# Minibinder design review: cyanobacterial glycerol-3-phosphate dehydrogenase

The target was glycerol-3-phosphate dehydrogenase [NAD(P)+] from Cyanophyceae.

Target sequence: MVASEDVVAAAKVQEIFSSDIFRVYSNQDPIGTELGGTLKNVMAIASGVCDGLQLGTNAKSALLTRALPEMIRIGTELGASRETFFGLSGLGDLIATCYSPLSRNYRVGYGLSEGKTLEQILIELGSTAEGINTANVLIELAQKHRIAIPISRQVYQLINGETTPQEAVKELMARDLKAEFDVLS

Starting binder sequence: DDEDDMTISVTMDDNGIITVTIDFDDGSTITDTFTLEDDRISSAEAERTDKNGNRSIVRAEFQ

The two are predicted to dock like this:
């Protein structure tokens, strides 16, 4: 006997293997899918900074709480559907990238948090990382479209030697406390 | 901006389960749950409840 909640909810359960299936679910918005894949690389740099400073699980959760709205703001301004960023494909890629110590973007952020210069990090990696160029592009795009991109701005400033990891986190935490307070009020 | 009507939260528990909750002003919700194993996502679930209370669930497992 099915509970009345199941009848009202009309829930549909489907178990699916493979990243190809996630791509199928997200193919309805190719702009959003492409931007999600690109924007996650900047957030991975930020996640690496957070881990390299040993700020812990709560700080990373707070970072991701802010990262998703920032990605949505950028994406929708450029013609993406915001729904693409809510799905398992978009969020799954963000989560996997931010928690992967092998990600080149994550390793850039980690190295910056250790006090290495970007040049030193890229030599150690043997290549560049896509999030570096993305951060530079987002600054110009956000200025043109008047988009609030606080995480990406701090990543940009770190990459270009304009701030320190500690100061960047301080700036982001000040805004996170305000947003958290507003939610609790 | 499109996010003005939503409240987003991300939490991670001690078992490596990450939950993303999005609450919209119209009463609809999205809850995405990701299970991490060995620093990789092993499975995910998305539950959507629309403004009329209709629910849908999608699950995926990763290689």
């Amino acid at each position: 006997m099915v509970a009345s909640e199941d009848v009202v909810a009309a829930a549909k359960v489907q178990e699916i293997f493979s990243s190809d299936i996630f791509r199928v679910y997200s193919n309805q918005d190719p702009i959003g899918t492409e931007l999600g894949g690109t924007l996650k690389n900047v957030m991975a740099i930020a996640s690496g900074v957070c881990d390299g400073l040993q700020l812990g699980t709560n700080a990373k959760s707070a970072l991701l709480t802010r990262a998703l709205p920032e990605m949505i703001r950028i994406g929708t301004e450029l013609g993406a559907s915001r729904e693409t960023f809510f799905g398992l494909s978009g969020l799954g890629d963000l989560i996997a990238t931010c928690y992967s110590p092998l990600s080149r973007n994550y390793r850039v952020g980690y190295g910056l948090s250790e006090g290495k210069t970007l040049e030193q990090i890229l030599i150690e990696l043997g290549s560049t990382a896509e999030g570096i160029n993305t951060a530079n592009v987002l600054i110009e795009l956000a200025q043109k479209h008047r988009i609030a991109i606080p995480i990406s701005r701090q990543v940009y400033q770190l990459i270009n030697g304009e701030t320190t990891p500690q100061e960047a986190v301080k700036e982001l935490m000040a805004r996170d406390l305000k947003a958290e307070f507003d939610v609790l009020s | 901006d499109d996010e003005d009507d939503m409240t987003i939260s991300v939490t991670m528990d001690d078992n490596g389960i990450i939950t993303v909750t999005i609450d919209f002003d119209d009463g609809s919700t999205i809850t995405d749950t990701f299970t991490l194993e060995d620093d990789r996502i092993s499975s995910a679930e998305a539950e959507r409840t629309d403004k009329n209370g209709n629910r849908s669930i999608v699950r995926a497992e990763f290689q």

All structures and outcomes described here were predicted computationally, and none was tested by experiment.

## The binder's fourth and fifth strands

The first variant, Ala46Asn, left predicted binding about the same. Binder Ala46, on the fourth strand, rested against target Leu88, and asparagine kept that contact. The binder shifted and its Arg48 formed a salt bridge with target Glu83, to no clear benefit. The starting design remained the template, the best design so far and the basis for the next variant.

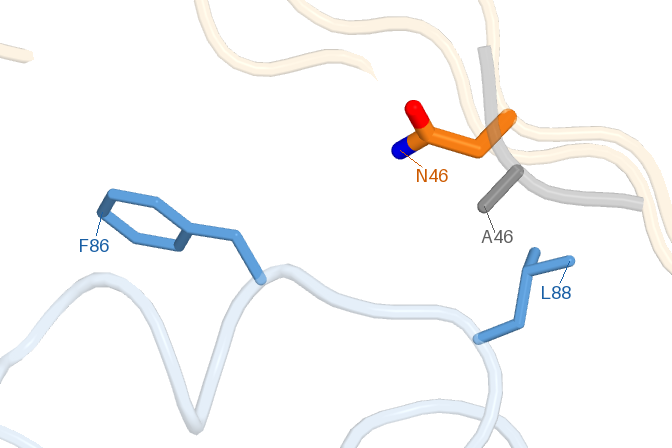
Ala46Asn near target Phe86 and Leu88, with the old side chain gray, the new one orange and target residues blue. The close-ups each come from a single predicted structure, whose polar contacts are dashed; some don't hold up in repeat predictions, and the text doesn't count them.

Arg59His, on the fifth strand, also made little difference to predicted binding and was not kept. Arginine only grazed the target from Val13 to Ile16, and histidine grazed Gln14 and Glu15. So marginal a contact probably made little use of the positive charge.

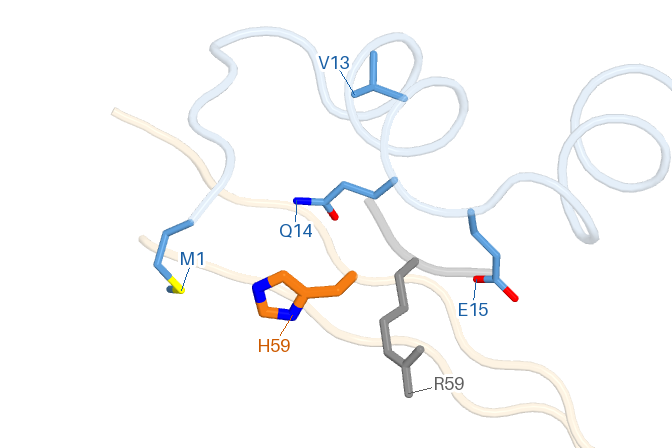
Arg59His beside target Met1, Val13, Gln14 and Glu15.

## The binder's N-terminal loop and outer strands

Asp1Trp+Val58Trp was predicted to bind worse and was dropped. In the template, binder Asp1 lightly touched target Arg73, and binder Val58 did the same at target Leu88. With both tryptophans, the model could not place the binder reliably. The large rings may have been hard to accommodate, but neither could be blamed individually.

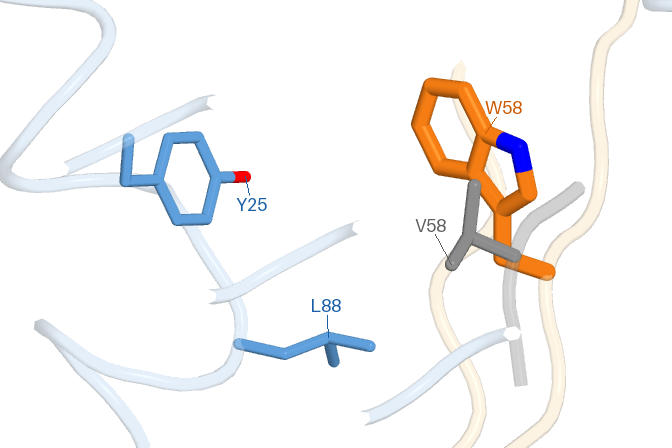
Val58Trp with target Tyr25 and Leu88.

By the model, Glu3Tyr+Asp39Leu+Ile57Phe was less likely to bind, so the template stayed as it was. Binder Glu3 had formed a salt bridge with target Arg73, binder Asp39 had met target Pro101, and binder Ile57 had brushed target Ala11 to Val13. The variant had no dependable bound arrangement. Removing the acid opposite Arg73 was a plausible cause, though the other replacements may have contributed.

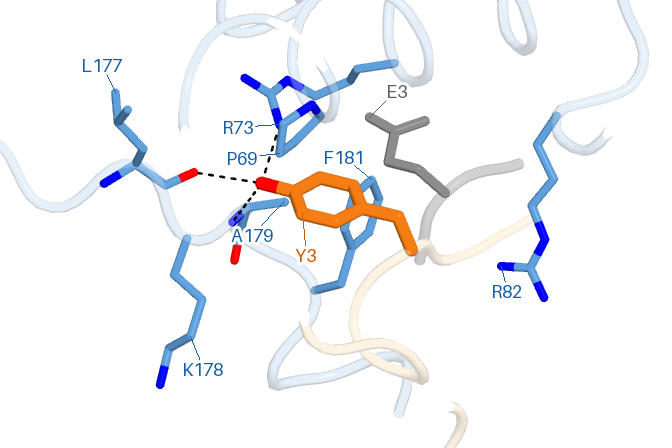
Glu3Tyr among target residues including Pro69, Arg73, Arg82 and Phe181.

With Asp2Pro, predicted binding was stronger, and this variant became the template. Aspartate had lain against target Thr76 and Arg82. As the binder shifted, proline settled against target Ile72, Arg73 and Thr76, keeping the backbone hydrogen bond to Arg82. Binder Met12 also gained a backbone hydrogen bond to target Ser61. Proline restricts the backbone and offers a nonpolar ring, so it may have both steadied the loop and fitted this helix surface better.

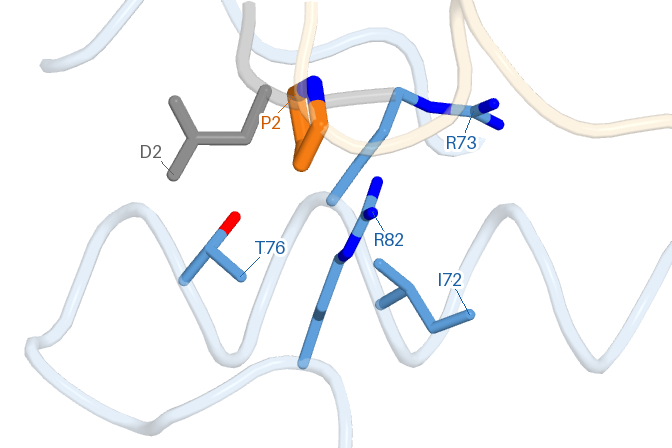
Asp2Pro beside target Ile72, Arg73, Thr76 and Arg82.

The predicted effect of Asp1Ser+Thr11Ile was positive, and both replacements joined the template. Binder position 1 had no lasting target contact before or after, and position 11 only skimmed target Ser61 either way, so the direct contacts did not explain the gain. The binder did move, bringing its Met6 against target Ile72 and letting its Arg48 hydrogen-bond to the backbone of target Phe86. The benefit may have been indirect and could not be assigned to either replacement.

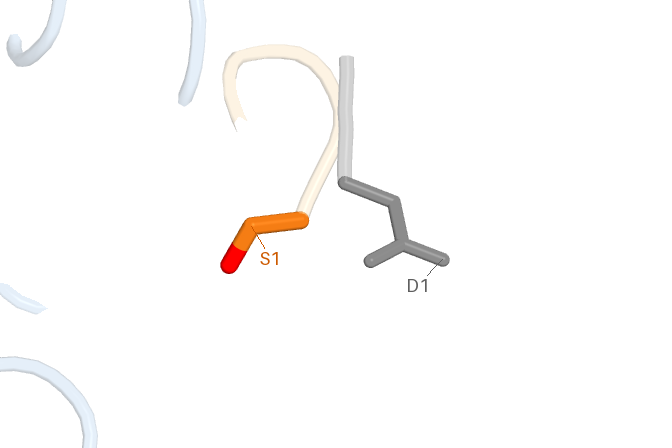
Asp1Ser, with no target residue near enough to be drawn.

## The binder's first strand and both chain ends

Met6Tyr+Met12Val was about as likely to bind as the template, by the model, and was set aside. At the start of the first strand, tyrosine kept methionine's contacts with target Ile72, Arg82 and Phe86. Further along, valine traded target Tyr99 for Lys60 and Ser61, retaining the Thr57 contact and the backbone hydrogen bond to Ser61. In the shifted complex, binder Asp14 hydrogen-bonded to target Thr57 and binder Asp32 reached target Leu88, but binder Pro2 drew away from target Ile72, Arg73 and Thr76. Gains and losses may have cancelled.

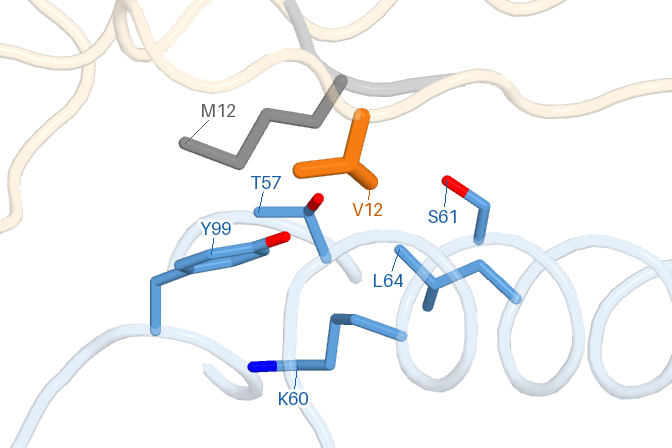
Met12Val with target Thr57, Lys60, Ser61, Leu64 and Tyr99.

Phe62Tyr, near the binder's C-terminus, had a neutral predicted effect and was not adopted. Phenylalanine had made no consistent contact, whereas tyrosine reached target Met1. The binder shifted, its Asp32 meeting target Leu88 and its Arg48 losing the hydrogen bond to target Phe86. The added peripheral contact brought no evident net advantage.

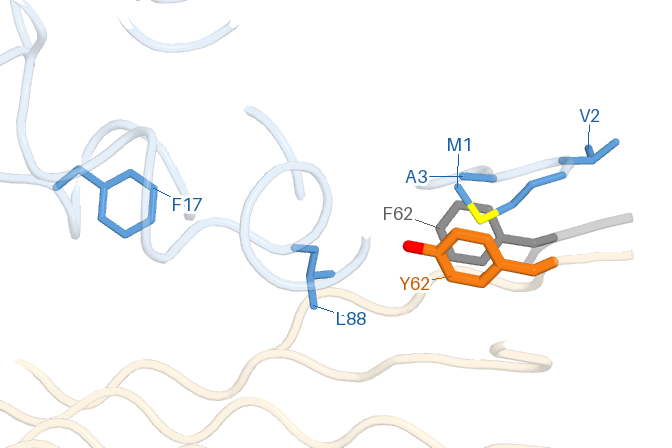
Phe62Tyr with target Met1, Val2, Ala3, Phe17 and Leu88.

For Asp4Leu+Met6Ile, predicted binding was much weaker, and the variant was discarded. Binder Asp4 had grazed target Phe181, while leucine found no stable partner. Binder Met6 had spanned target Ile72, Arg82 and Phe86, but isoleucine reached only Phe86. Binder Arg48 again lost its hydrogen bond as binder Asp32 met target Leu88. The shorter, branched isoleucine may have lacked the reach for this site, although exchanging a loop acid for a probably exposed leucine could also have been costly.

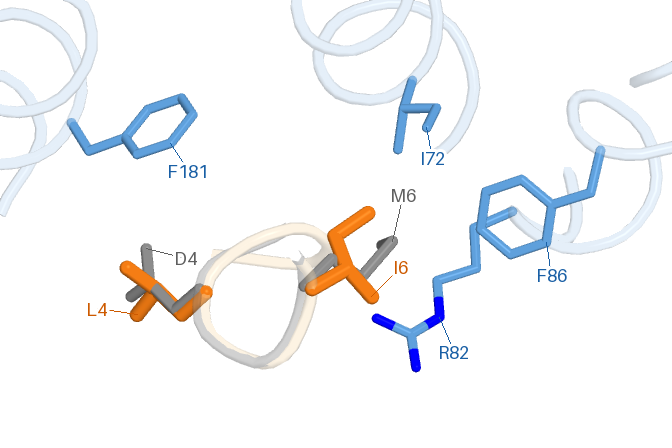
Met6Ile and Asp4Leu near target Ile72, Arg82, Phe86 and Phe181.

## Around target Leu88, Arg73 and Phe86

Ala46Glu produced no appreciable change in predicted binding and was not retained. Glutamate lay against target Leu88 as alanine had. Binder Val58 also came against that leucine, while binder Arg48 lost its bond to target Phe86. Together with the earlier asparagine, this suggested that position 46 tolerated larger polar side chains without profiting from them.

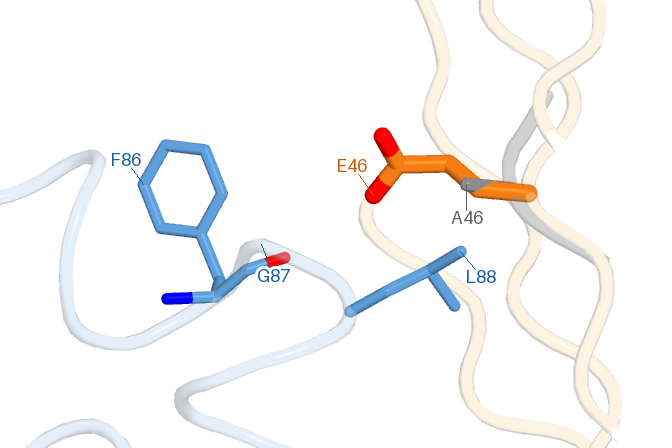
Ala46Glu beside target Phe86, Gly87 and Leu88.

Glu3Asp had a negative predicted effect, and the template kept glutamate. Both acids formed the salt bridge with target Arg73 and touched target Pro69, but aspartate, shorter by a methylene group, no longer reached target Phe181. That loss was a likely explanation, suggesting that length mattered here even with the charge preserved.

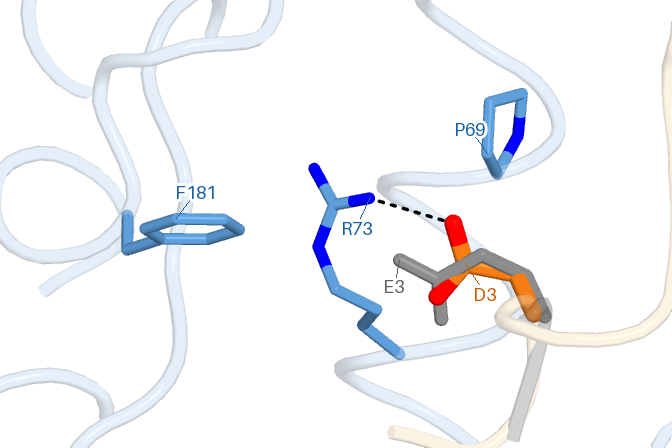
Glu3Asp with target Pro69, Arg73 and Phe181.

Met6Tyr+Val58Ile+Glu61Arg was predicted to bind far worse and was rejected. Tyrosine kept target Ile72 and Phe86 but lost Arg82. Binder position 58 went from brushing target Val13 and Leu88 to resting on Ile16, and binder position 61 had no steady contact with either charge. Elsewhere, binder Pro2 lost target Thr76, binder Arg48 lost its hydrogen bond, and binder Asp32 gained target Leu88. Since Met6Tyr had appeared in a neutral variant, tyrosine alone was not a sufficient explanation. The charge reversal or the combination may have been responsible.

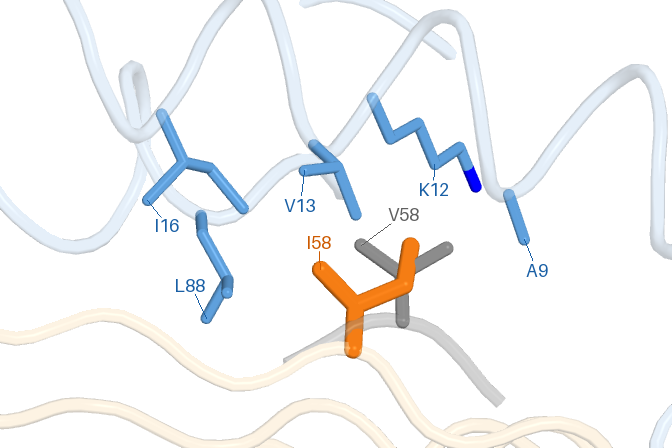
Val58Ile with target Ala9, Lys12, Val13, Ile16 and Leu88.

With Asp32His+Asp39Asn+Phe62Ala, predicted binding stayed roughly level, and the template was unchanged. On the third strand, binder Asp32 had touched target Leu91. Histidine added target Gly87 and Leu88 and a hydrogen bond to the Phe86 backbone, while binder Arg48 lost its own bond to that backbone, perhaps an even exchange. Binder Asn39 kept the contact with target Pro101, and binder Ala62 was as uninvolved as the phenylalanine. Neither the charge at 39 nor the ring at 62 seemed essential in this combination.

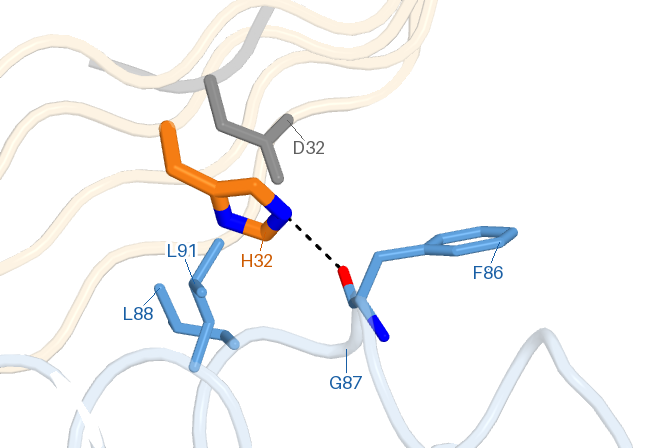
Asp32His beside target Phe86, Gly87, Leu88 and Leu91.

## The target's Thr57 to Arg73 stretch and N-terminal region

Glu3Asp+Val10Ile+Met12Val was more likely to bind, by the model, and became the template. Binder Ile10 kept valine's contacts with target Leu64 and Thr65, including the backbone hydrogen bond to Thr65, and extended to Leu68. Binder Val12 exchanged target Tyr99 for Lys60, keeping Thr57 and the bond to Ser61. Binder Asp3 retained target Pro69 and the Arg73 salt bridge, but lost Phe181 and its close packing with Arg73. The hydrogen bond from binder Arg48 also disappeared.

Glu3Asp alone had been unfavorable and Met12Val had been part of a neutral pair, so fuller hydrophobic packing by Ile10 was an attractive explanation. No variant isolated it, however, and the replacements may have depended on one another.

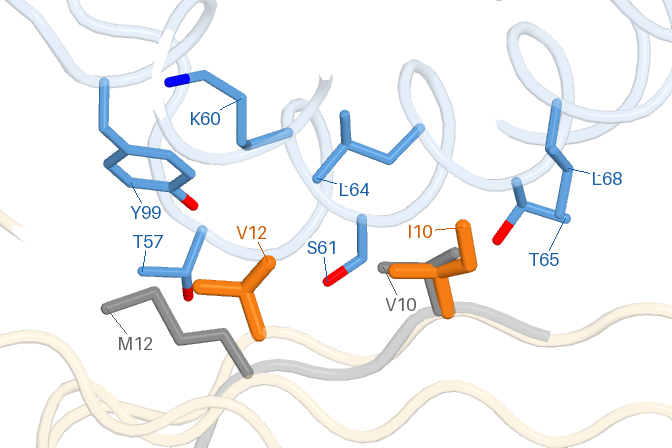
Val10Ile and Met12Val with target Thr57, Lys60, Ser61, Leu64, Thr65, Leu68 and Tyr99.

Val58Ile on its own was predicted to bind about as well as the template and was not carried forward. Valine had faintly touched target Lys12, and isoleucine made an equally faint contact with target Phe17. The extra carbon apparently found little to fill.

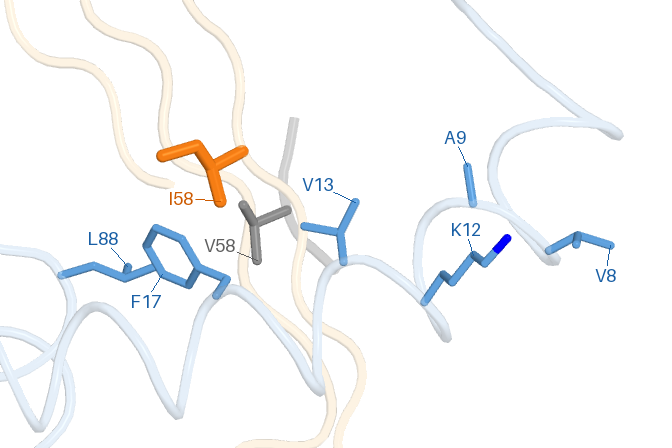
Val58Ile among target Val8, Ala9, Lys12, Val13, Phe17 and Leu88.

## The whole interface

The best design overall carried Asp1Ser+Asp2Pro+Glu3Asp+Val10Ile+Thr11Ile+Met12Val. It was predicted to bind far better than the starting design, and its interface was modelled with confidence.

Final binder sequence: SPDDDMTISIIVDDNGIITVTIDFDDGSTITDTFTLEDDRISSAEAERTDKNGNRSIVRAEFQ

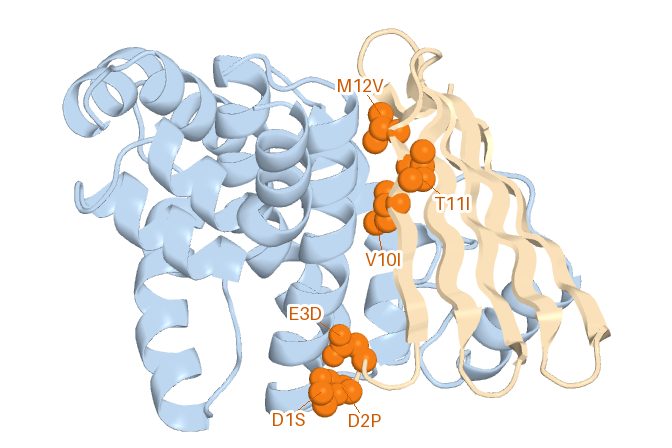
The final complex, with the target pale blue, the binder pale orange and side chains that differ from the start as orange spheres.

The predictions favored a binder that laid a nonpolar sheet face across the target's helices. On the first strand, binder Ile8, Ile10 and Val12 followed the target from Pro69 back to Thr57, with backbone hydrogen bonds to Thr65 and Ser61. Binder Ile22, Phe24 and Ile30 gathered around target Phe86. Binder Ile18, Val20, Phe34, Leu36 and Ile41 covered the target surface from Leu88 to Tyr99. These last two groups were never varied, so their need for hydrophobic side chains was inferred from contacts alone.

In the binder's N-terminal loop, the predictions favored proline at 2 and an acid at 3 facing target Arg73, while binder Asp5 paired with target Arg82. A long, flexible methionine was the safest choice at binder position 6. The replacements tried at 46, 58, 59 and 62 offered no gain. Shortening Glu3 in isolation was disfavored, as were combinations that removed the acid at 3, put tryptophans at 1 and 58, paired leucine at 4 with isoleucine at 6, or reversed the charge at 61 alongside Met6Tyr+Val58Ile.